# Nanobody design against a DUF2917 domain-containing protein from Aquabacterium sp.

Target sequence: MPTPSWHCLPSGGVLRLSLRQGEVLLVRRGRLWLTREGDAVDHLLEAGRGHVSTCAESVVVEAVGAQPCGFERHSVCAVAGSGVVSAAGRG

Starting nanobody, numbered sequentially along the chain: QVQLQESGGGLVQAGGSLRLSCAASGRTDSIFLMAWFRQTPGKEREFVAAIIVDNNRPLYADSVKGRLTISRGNAKNTVSLQMNVLKPDDTAVYYCAALEFDRYESTYYWGQGTQVTVSS

The predicted pose of the binder on its target:
Amino acid sequence: MPTPSWHCLPSGGVLRLSLRQGEVLLVRRGRLWLTREGDAVDHLLEAGRGHVSTCAESVVVEAVGAQPCGFERHSVCAVAGSGVVSAAGRG
Amino acid sequence: QVQLQESGGGLVQAGGSLRLSCAASGRTDSIFLMAWFRQTPGKEREFVAAIIVDNNRPLYADSVKGRLTISRGNAKNTVSLQMNVLKPDDTAVYYCAALEFDRYESTYYWGQGTQVTVSS
């Protein structure tokens, strides 16, 4: 059972994340600008949208616009593999 | 609540093809993505493919690109995994997963898995 971690970035806040294959970022509020390491293409994720990592990767995310961004990180591999528990519990 | 029902697993010769299906039932209006994972004994569960329900956008692990294809079924929040040019290394239990995303919470649901065995 995946246990997502919750992140809240103030407007303009930046966070670097190391994602494993199969991890999902879900934007619940605000807008998240996502840049993959080594890739010139940026991705804008609005509330209700998400990013699925197809490989181990480093990404930089930024809360853009006037509002803060709330998003979840779901580590599906941790649920499937070793019984490692990610952050926040069931809703 | 979401229930996932997998079908289509079985025994197949190397080089053959197999199509897995997964149907979601229950509260399906908030499903964000449906995905396939696979697992061999003694190893971690491996991401295979996902499809984002909103726009039917498929995503694949690098290890399966070109041989496995995820697609939406006809209706009823169904996804299929078409598996071509199968190799013994594709032998695994294949799990369907769905990620529900509603205004209050997000929840993963898992099927019980279906065995795929590829013989020489």

Nothing was tested in a laboratory, so every structure and every effect on binding is a computed prediction.

## Phenylalanine 101 to tyrosine and tyrosine 108 to glutamine

In silico, this mutant's affinity declined relative to the starting design, which remained the incumbent, or best design so far. In the binder's CDR3 loop, Phe101 had rested against target Leu26, Arg28 and Gly48, and Tyr108 against target His74. The mutant had no reliable pose. Either the added hydroxyl or the lost ring could have been responsible.

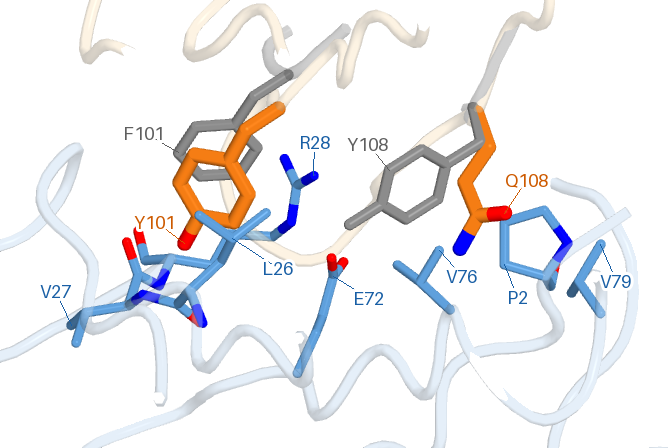
Phenylalanine 101 to tyrosine and tyrosine 108 to glutamine, overlaid on the earlier pose, with old side chains gray, new ones orange and target residues, including Leu26, Arg28 and Val76, blue. Throughout, dashed lines are the polar contacts of just the one model drawn; the description keeps to bonds found in a majority of the models.

## Threonine 107 to glutamate

This CDR3 change appeared highly beneficial to predicted binding, and the mutant became the incumbent. Neither side chain touched the target consistently, although binder Leu99 gained packing against target His74. The effect may have been indirect, through loop shape or charge.

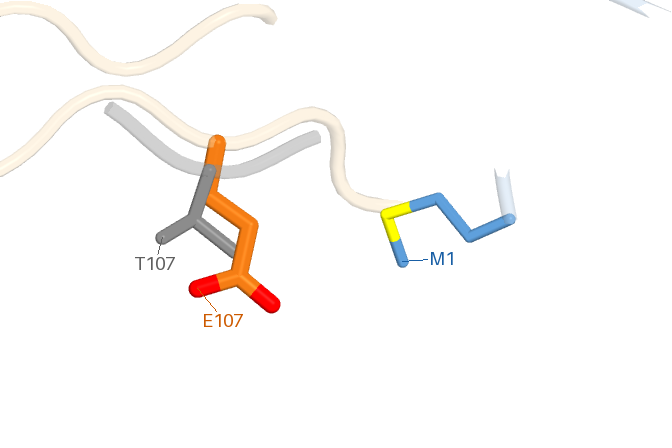
Threonine 107 to glutamate, with target Met1.

## Leucine 99 to valine and tyrosine 104 to asparagine

With these CDR3 changes, computed affinity fell sharply, and both were discarded. Binder Leu99 had covered target Val24, Leu26 and His74, while Tyr104 only grazed target Arg28. No dependable pose emerged. The shorter valine may have underfilled a hydrophobic patch, but its effect was not isolated.

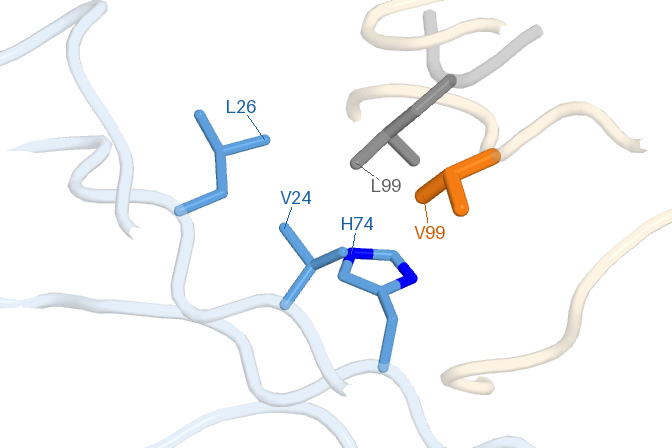
Leucine 99 to valine, with target Val24, Leu26 and His74.

## Phenylalanine 101 to leucine, arginine 103 to aspartate, serine 106 to leucine and tyrosine 108 to serine

Owing to these changes, the modelled complex weakened greatly, and the incumbent stood. They removed the CDR3 rings lying on target Leu26 and Val76, and the serine hydroxyl bonded to target Glu72 and His74. Binder Arg103 had bonded to target Arg28 through its backbone. The mutant could not be placed with confidence, and no single change could be blamed.

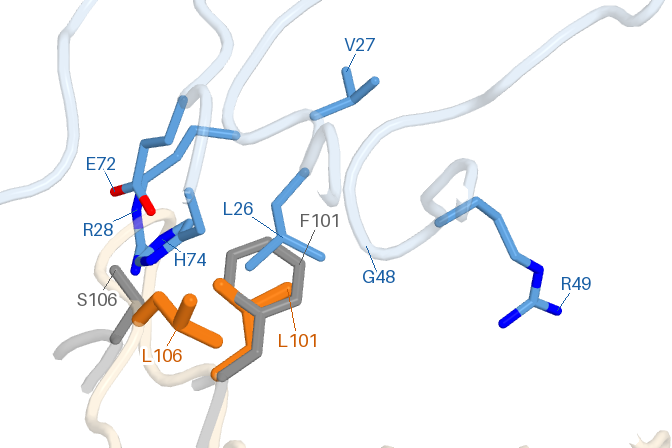
Serine 106 to leucine and phenylalanine 101 to leucine, overlaid on the earlier pose, with target residues including Leu26, Arg28, Glu72 and His74.

## Glutamate 105 to proline and glutamate 107 to arginine

According to the structural model, this CDR3 pair left binding essentially unaffected, and it was not kept. Binder residue 105 traded its backbone hydrogen bond to target Arg28 for packing on target Pro4, while Arg107 brushed target His74. Binder Tyr104 gained target Trp6, but Leu99 lost target Leu26. Such gains and losses may have cancelled.

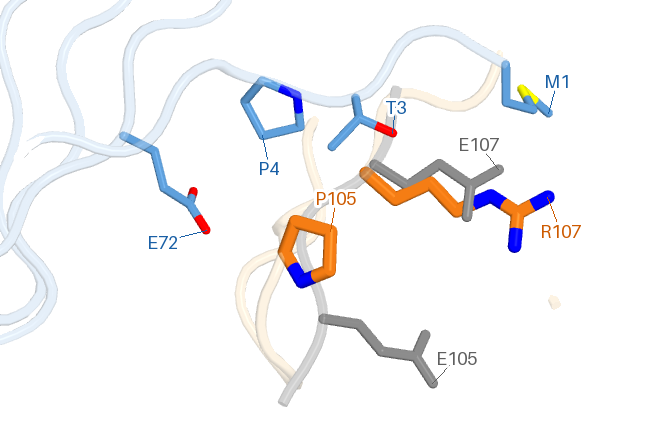
Glutamate 105 to proline and glutamate 107 to arginine, with the old binder overlaid on the new pose and target Met1, Thr3, Pro4 and Glu72.

## Tyrosine 104 to isoleucine

This mutant was predicted to associate far less readily than the incumbent and was dropped. Binder Tyr104, in CDR3, had made only glancing contact with target Arg28, yet its replacement left no trustworthy pose. So slight a contact did not explain the loss.

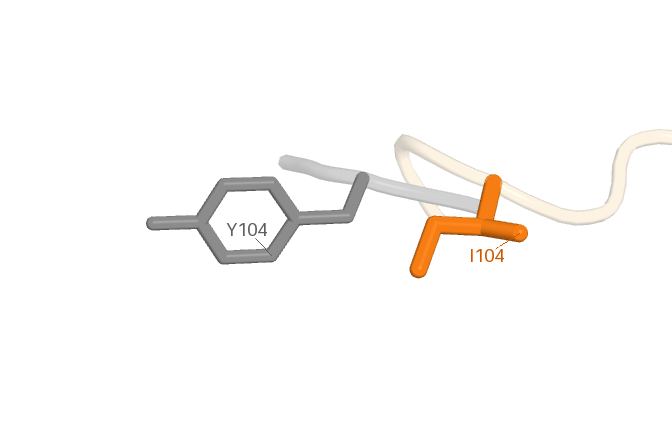
Tyrosine 104 to isoleucine, with no target residue near enough to draw.

## Leucine 59 to methionine

In silico, this CDR2 mutant's affinity dropped far below the incumbent's, so leucine stayed. Binder Leu59 had packed against target Val52 and Thr54, whereas methionine reached only Val52. Both side chains are hydrophobic, which suggested that leucine's branched shape fitted better than a flexible, linear one.

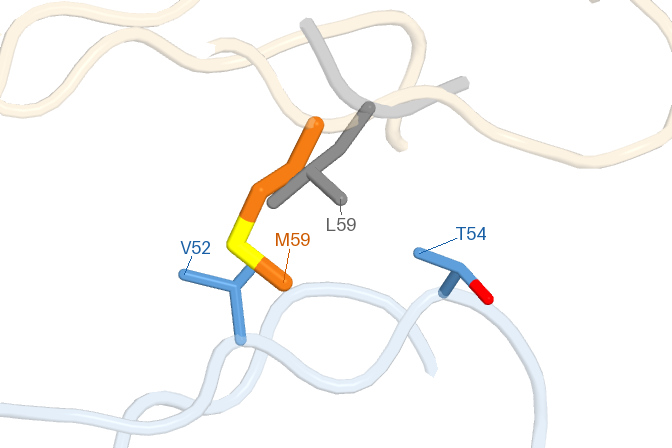
Leucine 59 to methionine, with target Val52 and Thr54.

## Glutamate 105 to proline and tyrosine 108 to arginine

These CDR3 changes appeared detrimental to predicted binding and were rejected. The binder took a different pose, with Pro105 against target Leu26 and His74 instead of bonded to Arg28. Binder Arg108 hydrogen-bonded to the backbone of target Val76 and Ala78, replacing tyrosine's packing on Val76. The new bonds apparently did not repay the rearrangement.

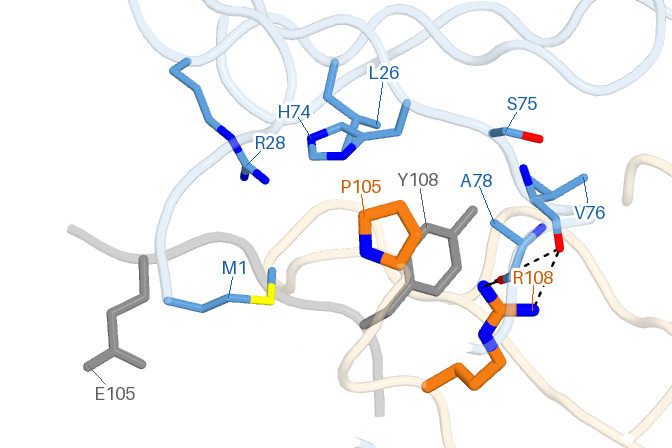
Tyrosine 108 to arginine and glutamate 105 to proline, with target residues including Leu26, His74, Val76 and Ala78.

## Glutamate 105 to lysine

With this CDR3 change, computed affinity rose, and the mutant became the incumbent. Binder Glu105 had made a backbone hydrogen bond to target Arg28, which lysine merely skimmed. The contacts did not account for the gain, especially since it put a positive charge near an arginine.

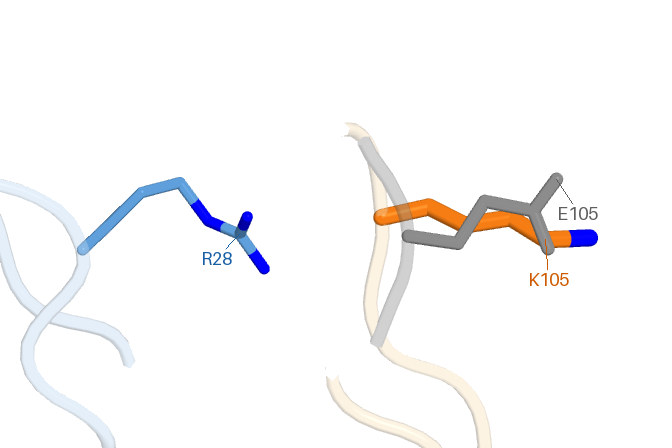
Glutamate 105 to lysine, with target Arg28.

## Glutamate 100 to serine

Owing to this CDR3 change, the modelled complex weakened, and glutamate was retained. Neither residue contacted the target steadily, but the pose shifted. Binder Leu33 left target Val24, and framework Phe47 moved from target Gln21 and Gly22 to Cys77. Glu100 may have helped hold the loop in position.

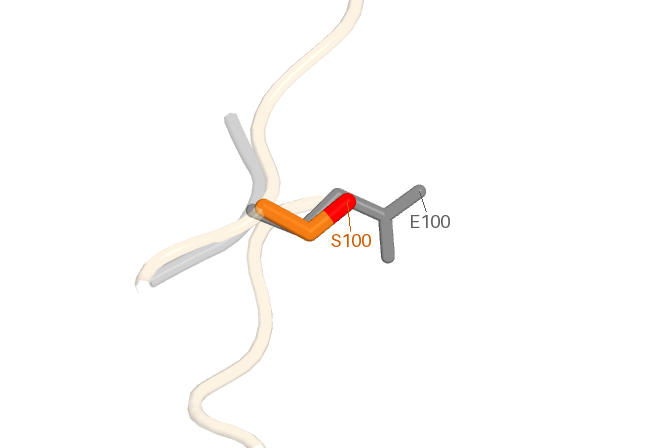
Glutamate 100 to serine, with the old binder overlaid on the new pose and no target residue near enough to draw.

## Phenylalanine 32 to tyrosine, isoleucine 52 to threonine, aspartate 102 to serine and lysine 105 to tyrosine

According to the structural model, this combination greatly decreased binding, and it was set aside. In a shifted pose, CDR1 Tyr32 kept its packing on target Leu26 and hydrogen-bonded to the backbone of target Gly50. CDR2 residue 52 lost a faint contact with target Val52, while CDR3 Ser102 and Tyr105 made backbone bonds to target Arg28. These contacts revealed no clear culprit.

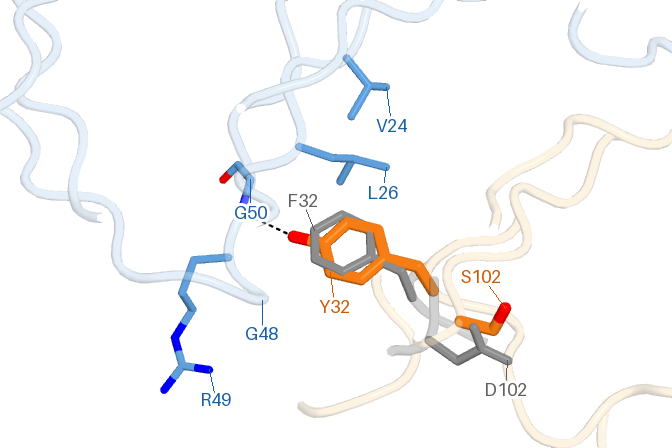
Phenylalanine 32 to tyrosine and aspartate 102 to serine, with target residues including Leu26, Arg49 and Gly50.

## Leucine 33 to isoleucine

This CDR1 mutant was predicted to associate less readily than the incumbent, so leucine remained. Binder Leu33 had sat on target Val24, but isoleucine met Val52 and Val76 in a shifted pose. Framework Phe37 lost target Val76, and Phe47 lost target Gln21 and Gly22. Moving the side chain's branch nearer the backbone seemed enough to reseat the binder.

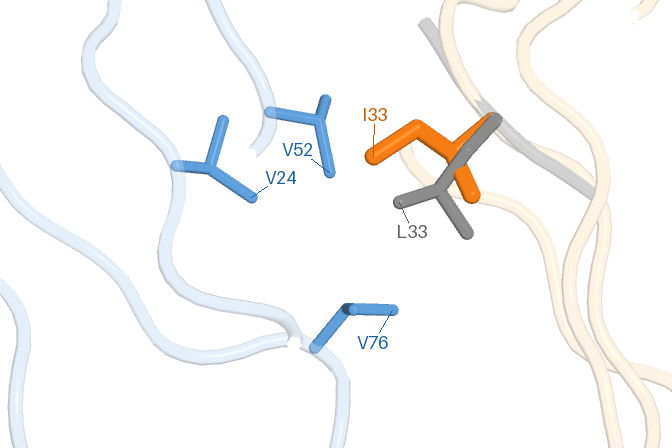
Leucine 33 to isoleucine, with the old binder overlaid on the new pose and target Val24, Val52 and Val76.

## Phenylalanine 32 to histidine

In silico, this CDR1 mutant's affinity declined steeply, and the incumbent held. Binder Phe32 had lain against target Leu26 and Gly50, while histidine gave no credible pose. Its smaller, more polar ring probably covered this nonpolar surface poorly.

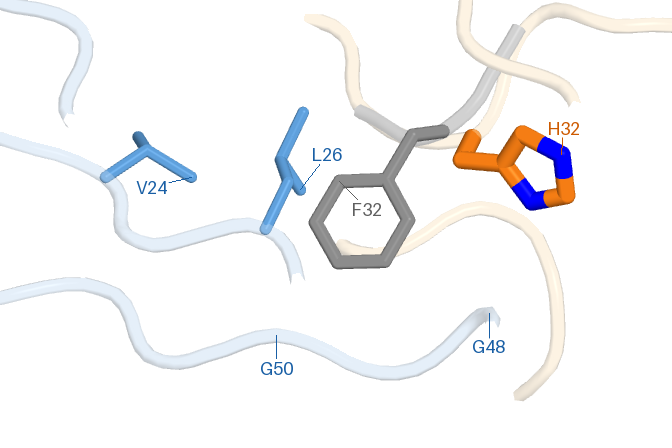
Phenylalanine 32 to histidine, overlaid on the earlier pose, with target Val24, Leu26, Gly48 and Gly50.

## Aspartate 102 to glycine and tyrosine 108 to phenylalanine

This CDR3 pair appeared detrimental to predicted binding and was not adopted. Binder Gly102 kept the backbone bond to target Arg28, and Phe108 packed on target His74 as well as Val76. However, the pose shifted, binder Leu33 lost target Val24, and Ser106 exchanged its bond to target His74 for one to Arg28. Glycine's flexibility or the missing hydroxyl may have contributed.

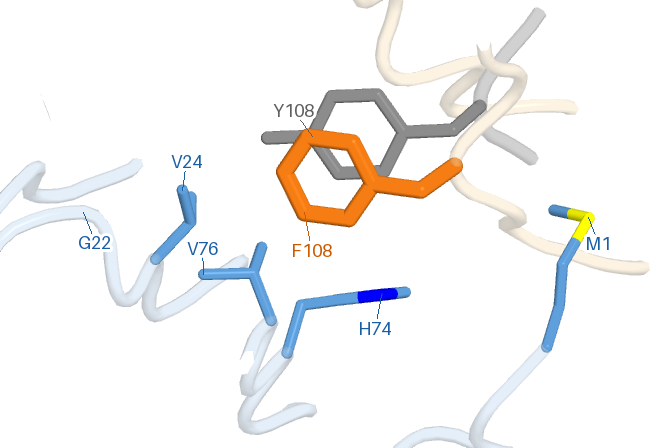
Tyrosine 108 to phenylalanine, with target residues including Val24, His74 and Val76.

## Proline 58 to threonine, arginine 103 to glutamate, lysine 105 to valine and tyrosine 108 to arginine

With these changes, computed affinity fell, and none was carried forward. CDR2 Thr58 lightly touched target Thr54, and CDR3 Glu103 and Val105 made backbone bonds to target Arg28. Binder Arg108 gave up packing on target Val76 for bonds to the backbone of target Ser75 and Ala78. The pose moved, pulling binder Leu33 off target Val24 and Phe37 off Val76. Lost hydrophobic packing was a plausible cause.

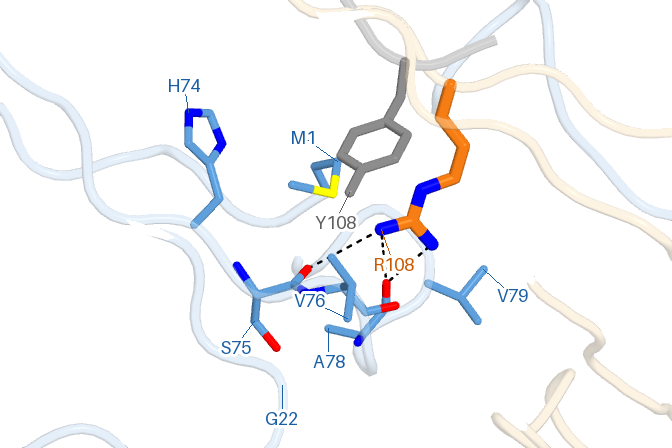
Tyrosine 108 to arginine, with target residues including Ser75, Val76 and Ala78.

## Aspartate 29 to serine, arginine 57 to lysine, arginine 103 to glutamate and tyrosine 104 to isoleucine

Owing to these changes, the modelled complex strengthened, and the mutant became the incumbent. Binder positions 29 in CDR1 and 57 in CDR2 had no stable target contact before or after. In CDR3, residue 103 kept its backbone bond to target Arg28, and residue 104 still grazed it. Glutamate may have suited that positive neighbor better than arginine, but no mutant isolated this. Ile104, predicted to be very harmful alone, was tolerated in this background.

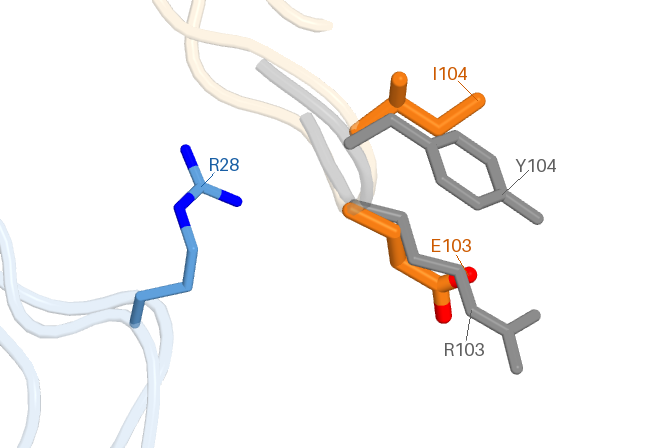
Arginine 103 to glutamate and tyrosine 104 to isoleucine, with target Arg28.

## Phenylalanine 32 to tyrosine and aspartate 54 to arginine

According to the structural model, this pair increased binding, and the mutant became the incumbent. CDR1 Tyr32 kept the ring's packing on target Leu26 and Arg49 and added a hydrogen bond to the backbone of target Gly50. CDR2 residue 54 lost its salt bridge to target Arg49, packing against it instead despite their like charges. Binder Leu99 also picked up target His74. The new bond may have helped, but Tyr32 had also appeared in a much poorer mutant, so neither change could take sole credit.

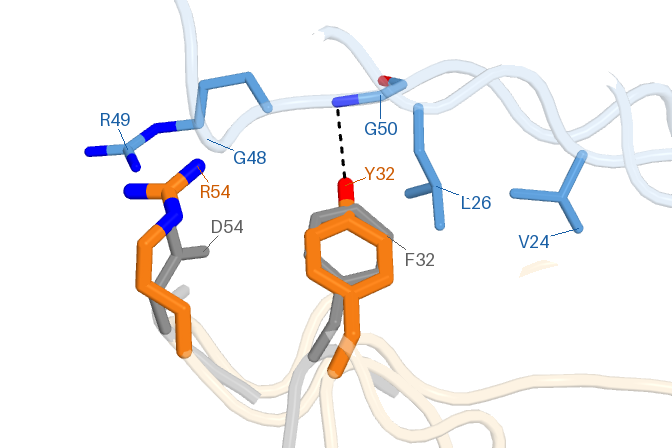
Phenylalanine 32 to tyrosine and aspartate 54 to arginine, with target residues including Leu26, Arg49 and Gly50.

## Lysine 105 to proline

This CDR3 mutant was predicted to associate less readily than the incumbent, so lysine stayed. In the incumbent, binder Lys105 made a backbone bond to target Arg28, whereas proline, which has no amide hydrogen, lay against target Pro4. Binder Phe101 and Ser106 gained bonds to Arg28, but Asp102 lost its own, and Leu99 left target Leu26. Proline seemed to reorganize the loop, here at a net cost.

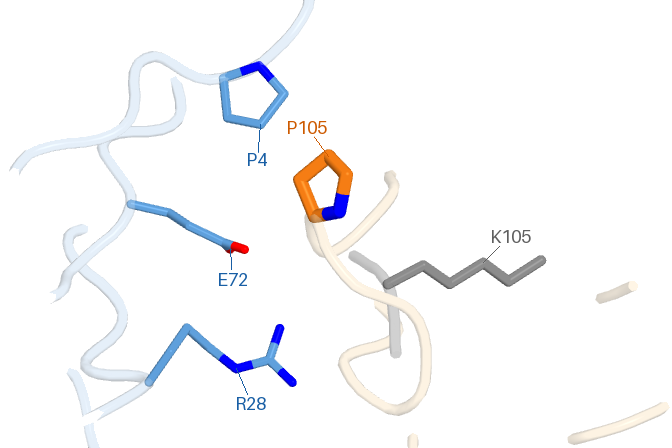
Lysine 105 to proline, with target Pro4, Arg28 and Glu72.

## The best design and what the target wanted

The best design was the mutant that introduced Tyr32 and Arg54. It also carried Ser29, Lys57, Glu103, Ile104, Lys105 and Glu107, had a confidently modelled interface, and was predicted to bind far better than the start.

Final sequence: QVQLQESGGGLVQAGGSLRLSCAASGRTSSIYLMAWFRQTPGKEREFVAAIIVRNNKPLYADSVKGRLTISRGNAKNTVSLQMNVLKPDDTAVYYCAALEFDEIKSEYYWGQGTQVTVSS

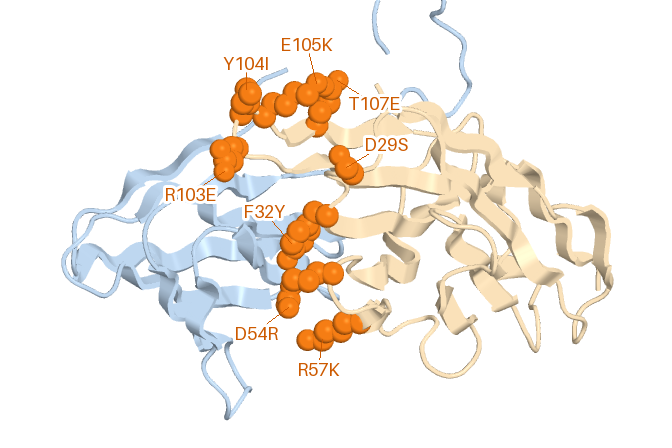
The whole final complex, with the target pale blue, the binder pale orange and side chains that differ from the start as orange spheres.

The predictions favored closely fitted hydrophobic side chains over the target's strands. Binder Leu33 and Leu99 covered target Val24, Leu59 covered Val52 and Thr54, and Leu99 joined the rings of Tyr32 and Phe101 on Leu26. Target Val76 received binder Tyr108 and framework Phe37, Arg45 and Trp110, while framework Phe47 lay on target Gln21 and Gly22.

The polar contacts in the favored design ran from the CDR3 backbone at 102, 103 and 105 to target Arg28, from the small Ser106 to target Glu72 and His74, and from Glu44 to target Arg20. A salt bridge to target Arg49 appeared dispensable. Positions with little direct contact also mattered, with glutamate preferred to serine at 100 and to threonine at 107, and lysine preferred to glutamate at 105.

The predictions argued against isoleucine at 33, methionine at 59, histidine at 32 and proline in place of Lys105. Every mutant that altered Leu99, Phe101 or Tyr108 also fared worse, though always alongside other changes. Above all, they favored preserving the pose, since every mutant that displaced it lost predicted affinity, whatever new contacts it made.